User: The target is a DUF433 domain-containing protein from Rhodohalobacter.

Target sequence: MAPGNNPIEKRKDVLGGTPVFKSTRVPVSTFFEYLELGHTINDFLNDFPTVSREQAIQVLEKFKDQLLQPQ

Starting nanobody, numbered sequentially: QVQLVESGGGLVQAGGSLRLSCAASGYTDSIIMMGWFRQAPGKEREGVAAMLVFVGLALYADSVKGRFTISRDKGKNTVYLQMDSLKPEDTATYYCAAFLLEDLVTNEFHWGQGTQVTVSS

Modelled complex:
Amino acid sequence: MAPGNNPIEKRKDVLGGTPVFKSTRVPVSTFFEYLELGHTINDFLNDFPTVSREQAIQVLEKFKDQLLQPQ
Amino acid sequence: QVQLVESGGGLVQAGGSLRLSCAASGYTDSIIMMGWFRQAPGKEREGVAAMLVFVGLALYADSVKGRFTISRDKGKNTVYLQMDSLKPEDTATYYCAAFLLEDLVTNEFHWGQGTQVTVSS
Repeated sequence: MAPGNNPIEKRKDVLGGTPVFKSTRVPVSTFFEYLELGHTINDFLNDFPTVSREQAIQVLEKFKDQLLQPQ
Repeated sequence: QVQLVESGGGLVQAGGSLRLSCAASGYTDSIIMMGWFRQAPGKEREGVAAMLVFVGLALYADSVKGRFTISRDKGKNTVYLQMDSLKPEDTATYYCAAFLLEDLVTNEFHWGQGTQVTVSS
């Protein structure tokens, strides 16, 4: 993930502070549930159009970056 | 707070094999990635292997591809690291790590206490 461009936020007034895609009310956990059930990224984006493709891809790339960065 | 318990470390000759285990408890429904990092004396902690648990995707550092295999026991919230063709350069403390849904904002891993792997030449 590029520094300073976080696709995820927590706000107290949104679903009790559950992590959501930035500027949306869509939980990131819903995205992971779609993937676990075998749905595509396109299926998710069609159902939750306030989430951009860039945001969804950035969440996935976050894991690769965390593995490769020194801790 | 999630708790991670590693096992399986030890002393082994070069070319040998070890299998590490990491069992997670507490907050396990929030775990989105589990994996292994290692740290040799005087070096930074580096990623070794990780699994994106919802899709079963394994990621590896280039230095271990083809020699190490990460796997999981879905029913036990446990991940394993099979380490084959071990080299002296693999000597390190190996830490289990978990990345929870809430950590996506903070970018911080949860860590086990570590298990020593020593590969003699």

Model: Every structure and outcome here is a model's prediction, not an experimental result.

User: The binder's F54, in CDR2, rests against target F32 and E36. What is the net effect of F54K on binding?

Model: No net effect is predicted, so the starting design remains the baseline. K54 forms a salt bridge with target E36, but binder positions 54, 101 and 104 all lose touch with target F32. The charge pair may just offset the lost hydrophobic packing.

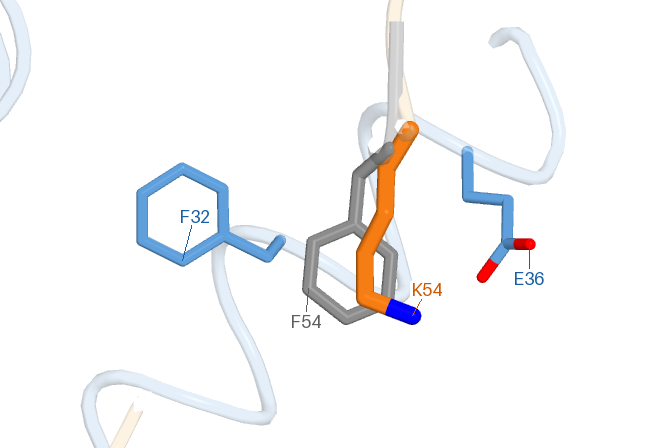
F54K beside target F32 and E36, with the old side chain gray, the new one orange and target residues blue. These views use one predicted model apiece and draw its polar contacts as dashes; a bond that most other predictions lack is treated as absent in the text.

User: In CDR3, N107 hydrogen-bonds to target K62 and touches Q66. Identify the impact of N107A on binding strength.

Model: Predicted binding strength decreases, and the variant cannot be placed reliably. Alanine's methyl group probably offers too little to replace asparagine's contacts.

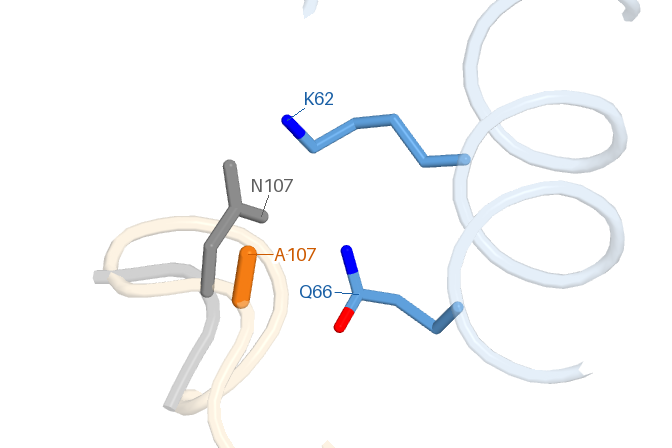
N107A with target K62 and Q66.

User: Also in CDR3, F99 contacts target F63, and L101 meets target P19, V28, S29 and F32. How does F99N+L101G affect recognition?

Model: Predicted recognition suffers, with no dependable pose. Removing two large hydrophobic side chains likely leaves this mostly nonpolar patch poorly covered, though their effects cannot be separated.

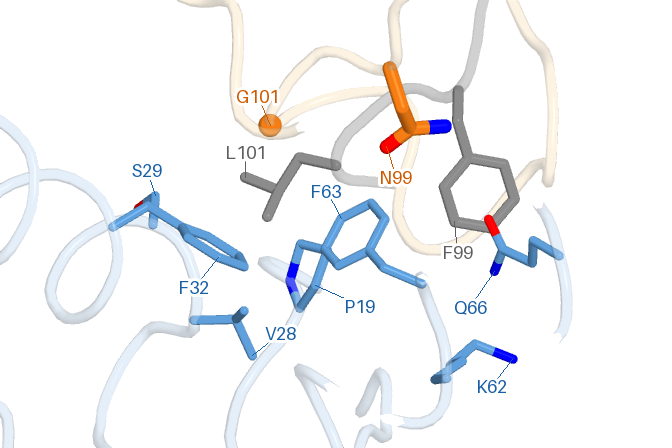
F99N+L101G with target P19, V28, F32 and F63.

User: Evaluate the effect on affinity of L101V alone, at that same patch.

Model: Predicted affinity decreases, and the binding geometry becomes uncertain. Valine is still hydrophobic, so its shorter reach or its branching next to the backbone may be the problem.

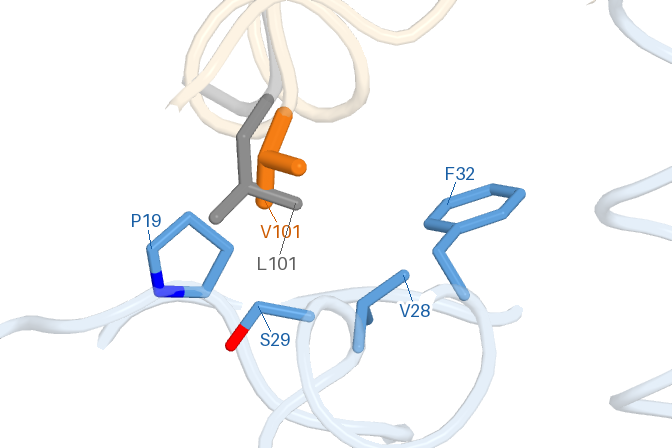
L101V with target P19, V28, S29 and F32.

User: Real talk, is F99Y+L101R, at those sites by target F63 and F32, good or bad news for binding?

Model: Bad news: predicted binding falls, and no convincing pose emerges. A hydroxyl and a long, charged side chain may be hard to bury on this greasy surface.

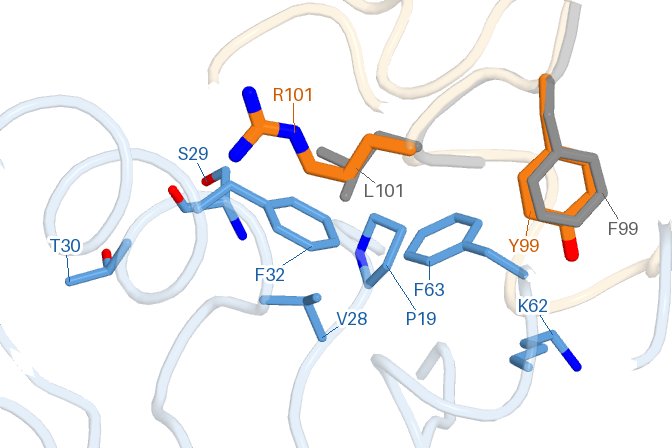
F99Y+L101R laid onto the baseline's pose, with target P19, V28, F32 and F63.

User: L101 covers the patch around target F32, while F109, later in CDR3, lies against target Q66 and Q71. What is the net effect of L101N+F109L?

Model: A predicted net gain, making this the new baseline. N101 only grazes target P19, S29 and F32, while L109 keeps both glutamine contacts. Binder F37 now reaches target L67, and binder L104 reaches target P19. The loop may settle better, but neither substitution can be credited alone.

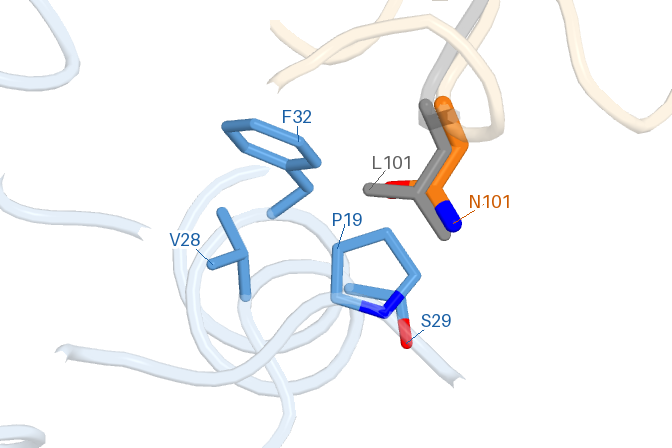
L101N with target P19, V28, S29 and F32.

User: In CDR2, A50 touches target L67, and L59 skims target F63, K64 and L67. L109 sits by target Q66 and Q71. What does A50P+L59V+L109R do to binding strength?

Model: Predicted strength decreases, with no trustworthy placement. Proline could distort the strand beneath CDR2, although the shorter valine or the added charge could also be responsible.

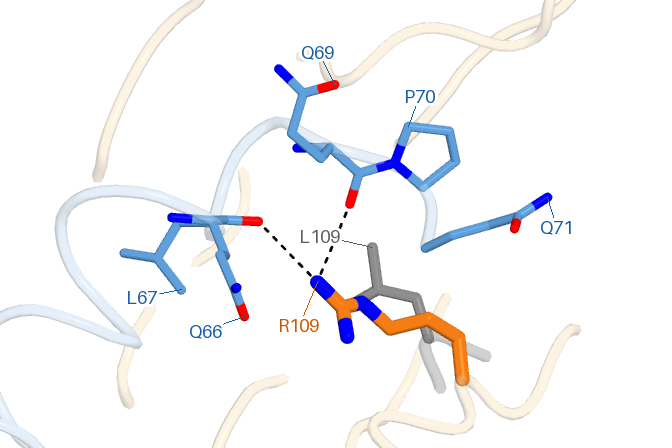
L109R with target Q66, L67, P70 and Q71.

User: V55, in CDR2, leans on target L35. How does V55I affect recognition?

Model: Predicted recognition improves greatly, and this becomes the baseline. I55 still contacts target L35, while binder L59 now packs against target F63 and binder E102 gains a backbone hydrogen bond to target K10. The extra carbon plausibly improves the hydrophobic fit and seats the whole binder better.

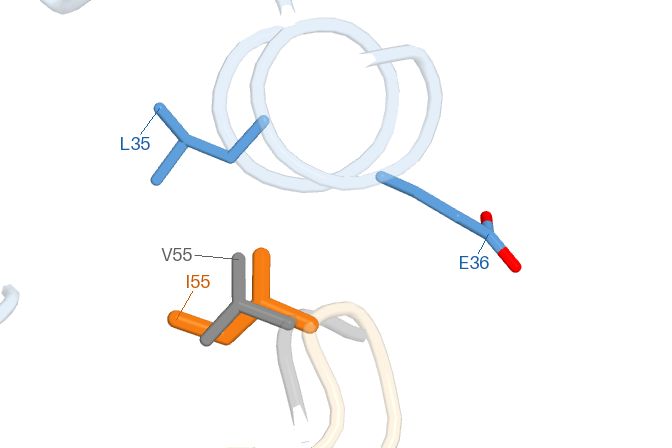
V55I with target L35 and E36.

User: I32, in CDR1, contacts target F32 and F63. N107 hydrogen-bonds to target K62 and, through a backbone bond, to Q66. Evaluate I32L+N107M for affinity.

Model: Predicted affinity drops sharply, without a reliable pose. Methionine gives up asparagine's side-chain hydrogen bonding, and the reshaped side chains may not fit among their current neighbors.

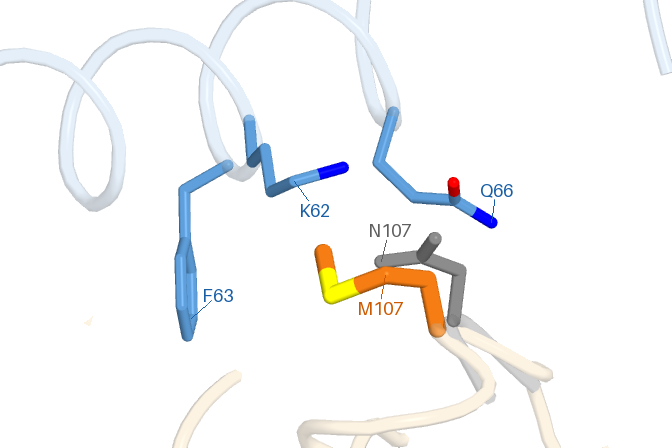
N107M with target K62, F63 and Q66.

User: Binder F99 currently touches target F63 and Q66. With I32 and N107 as just described, is I32L+F99V+N107M good or bad news?

Model: Good news: predicted binding rises, and all three substitutions enter the baseline. L32 retains target F32 and F63, and V99 retains F63. M107 lies against target K62, F63 and Q66, keeping the backbone bond to Q66. Binder L104 gains target F63 but loses its backbone bond to K62, while binder F54 and L59 lose contact with target L35 and F63, respectively.

Only F99V distinguishes this from the previous variant, so it rescues the other two substitutions. The smaller valine likely makes room for methionine beside target F63.

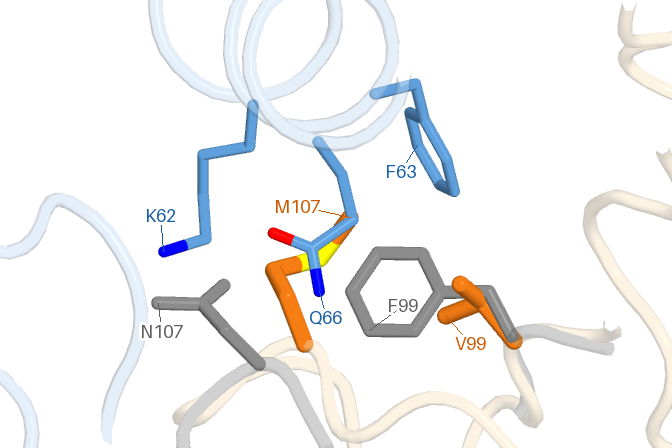
F99V+N107M with target K62, F63 and Q66.

User: F54 now meets target F32, L60 and F63, and CDR3's L104 nestles among target I8, P19, V28, F32 and F63. What is the net effect of F54L+L104R?

Model: A large predicted loss, with no credible pose. Arginine in such a hydrophobic pocket is the likelier cause, though losing the ring at binder position 54 may contribute.

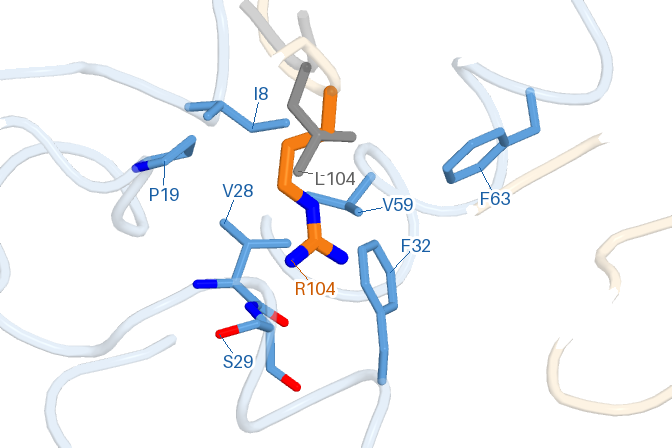
F54L+L104R laid onto the baseline's pose, showing position 104 with target I8, P19, V28, F32 and F63.

User: V99 contacts target F63, and N101 lightly brushes target P19, S29 and F32. Identify the impact of V99L+N101L on binding strength.

Model: Predicted strength decreases. L99 keeps target F63, L101 packs against target P19, S29 and F32, and binder M33 gains target Q66. However, binder M107 loses target F63, suggesting that the larger residue at 99 crowds it away.

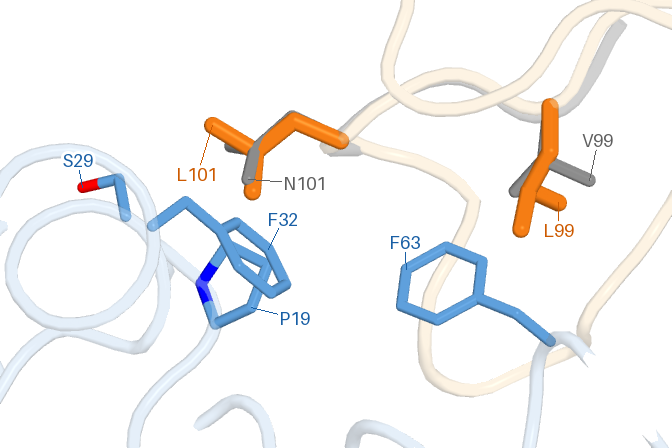
V99L+N101L with target P19, S29, F32 and F63.

User: I55 rests on target L35, and L104 occupies the pocket around target V28 and F32. How does I55S+L104G affect recognition?

Model: Predicted recognition suffers badly, and the binder's position becomes uncertain. Serine and glycine probably strip away two hydrophobic anchors, though the cost of each is unresolved.

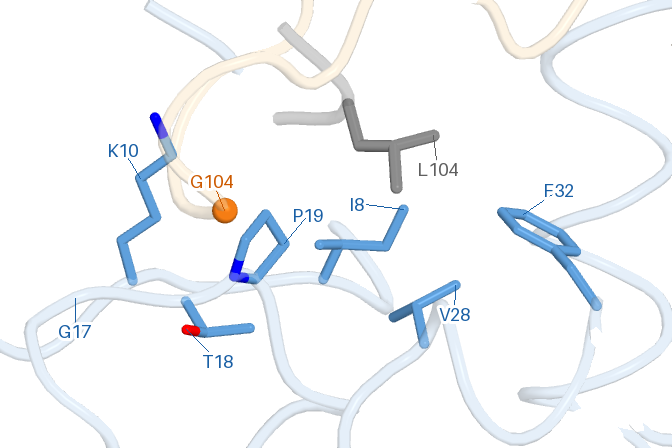
I55S+L104G laid onto the baseline's pose, showing position 104 with target I8, P19, V28 and F32.

User: A50 touches target L67. In CDR3, E102 has a backbone hydrogen bond to target K10, while V105 has one to target N6 and contacts I8, E9 and K10. Evaluate A50E+E102K+V105A for affinity.

Model: Predicted affinity falls steeply, with no dependable pose. Each substitution could hurt: glutamate puts charge against target L67, lysine may repel target K10, and alanine covers less of the target's loop.

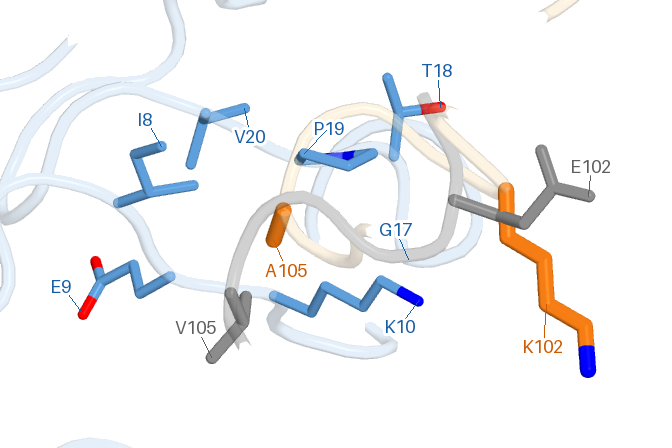
E102K+V105A with target I8, E9 and K10.

User: I55 sits on target L35, and E102 and V105 hold the target loop from N6 to K10. Real talk, how does I55V+E102D+V105I fare?

Model: Predicted binding suffers. V55 still touches target L35, now joined by binder F54, and D102 keeps the backbone bond to target K10. I105 contacts target I8, E9 and K10 but lacks the bond to N6. That missing bond may matter, as may undoing the earlier gain at position 55.

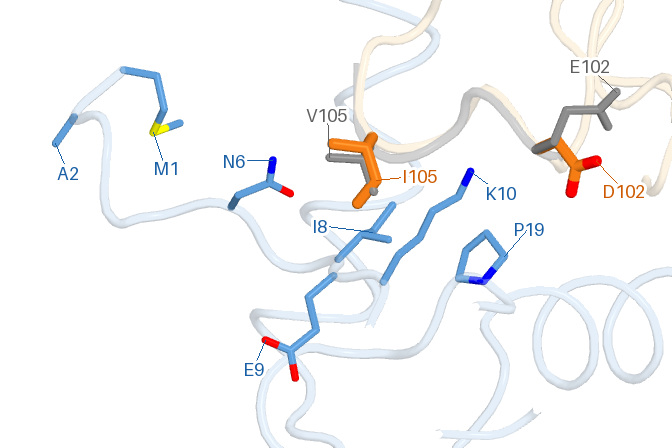
E102D+V105I with target N6, I8, E9 and K10.

User: With V99 against target F63 and N101 grazing target P19, S29 and F32, what is the net effect of V99L+N101G?

Model: A large predicted loss. L99 keeps target F63 and binder M33 gains target Q66, but G101 only brushes target P19, and binder L104 and M107 both lose F63. This fares worse than V99L+N101L, so glycine carries its own cost, perhaps by making CDR3 too flexible.

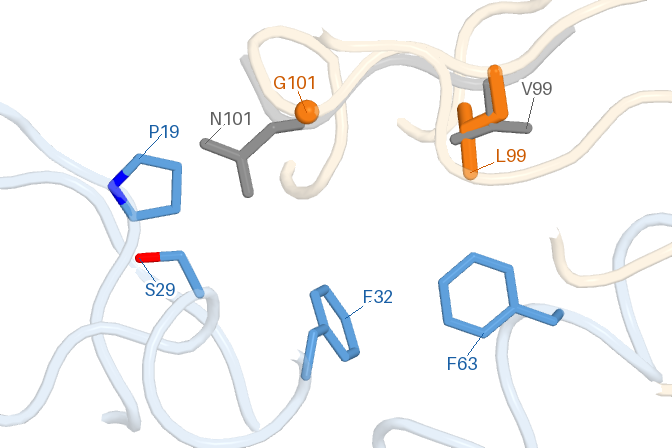
V99L+N101G with target P19, S29, F32 and F63.

User: M107 lies against target K62, F63 and Q66, with a backbone bond to Q66. Identify the impact of M107N on binding strength.

Model: Predicted strength decreases sharply. N107 keeps the bond to target Q66, and both it and binder L104 regain hydrogen bonds to target K62. Binder F54 regains target L35, but position 107 loses its packing and L104 loses target P19. With valine at 99, methionine's bulk seems to be worth more than the restored hydrogen bonds.

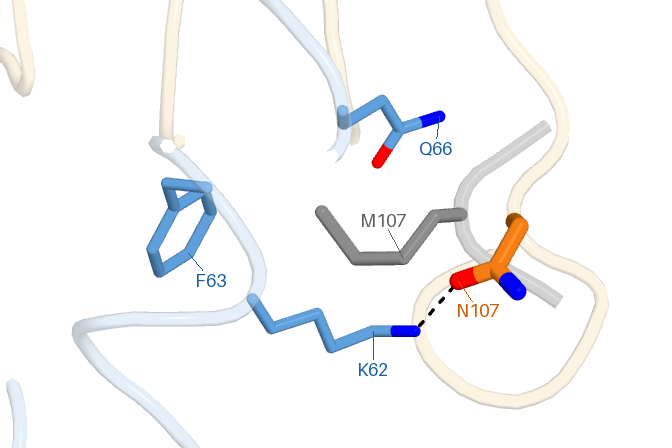
M107N with target K62, F63 and Q66.

User: Which design is best overall, and what does this target want?

Model: The best carries I32L+V55I+F99V+L101N+N107M+F109L. It has a confidently modelled interface and is predicted to bind far better than the starting design.

Final sequence: QVQLVESGGGLVQAGGSLRLSCAASGYTDSILMMGWFRQAPGKEREGVAAMLVFIGLALYADSVKGRFTISRDKGKNTVYLQMDSLKPEDTATYYCAAVLNEDLVTMELHWGQGTQVTVSS

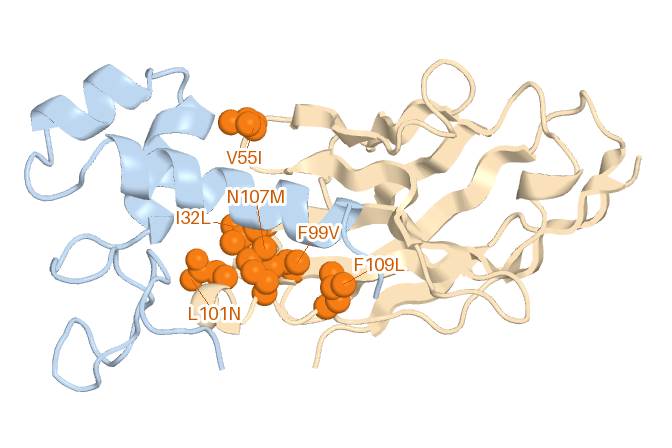
The whole final complex, with the target pale blue, the binder pale orange and side chains that differ from the start as orange spheres.

The predictions favor closely fitted hydrophobic cover over target F32 and F63, supplied by binder L32, M33, L52, F54, V99, L104 and M107. They favor isoleucine at 55 against target L35, and leucine at 104 in the pocket that includes target I8, P19 and V28. Positions 99 and 107 are best chosen together, with a small valine beside the long methionine.

Around this core, the favored design has a lightly touching asparagine at 101, and E102 and V105 making backbone hydrogen bonds to target K10 and N6. Binder A50 meets target L67, while L109 and framework residues F37, E44, R45 and W111 hold the target's C-terminal stretch.

The predictions discourage glycine or valine at 101, and shortening the methionine at 107. Variants that enlarge V99, place arginine at 101, 104 or 109, remove the side chain at 104, or put proline or glutamate at 50 also fare worse, though each carries other substitutions. An added salt bridge or hydrogen bond brings no predicted gain here when it costs hydrophobic packing.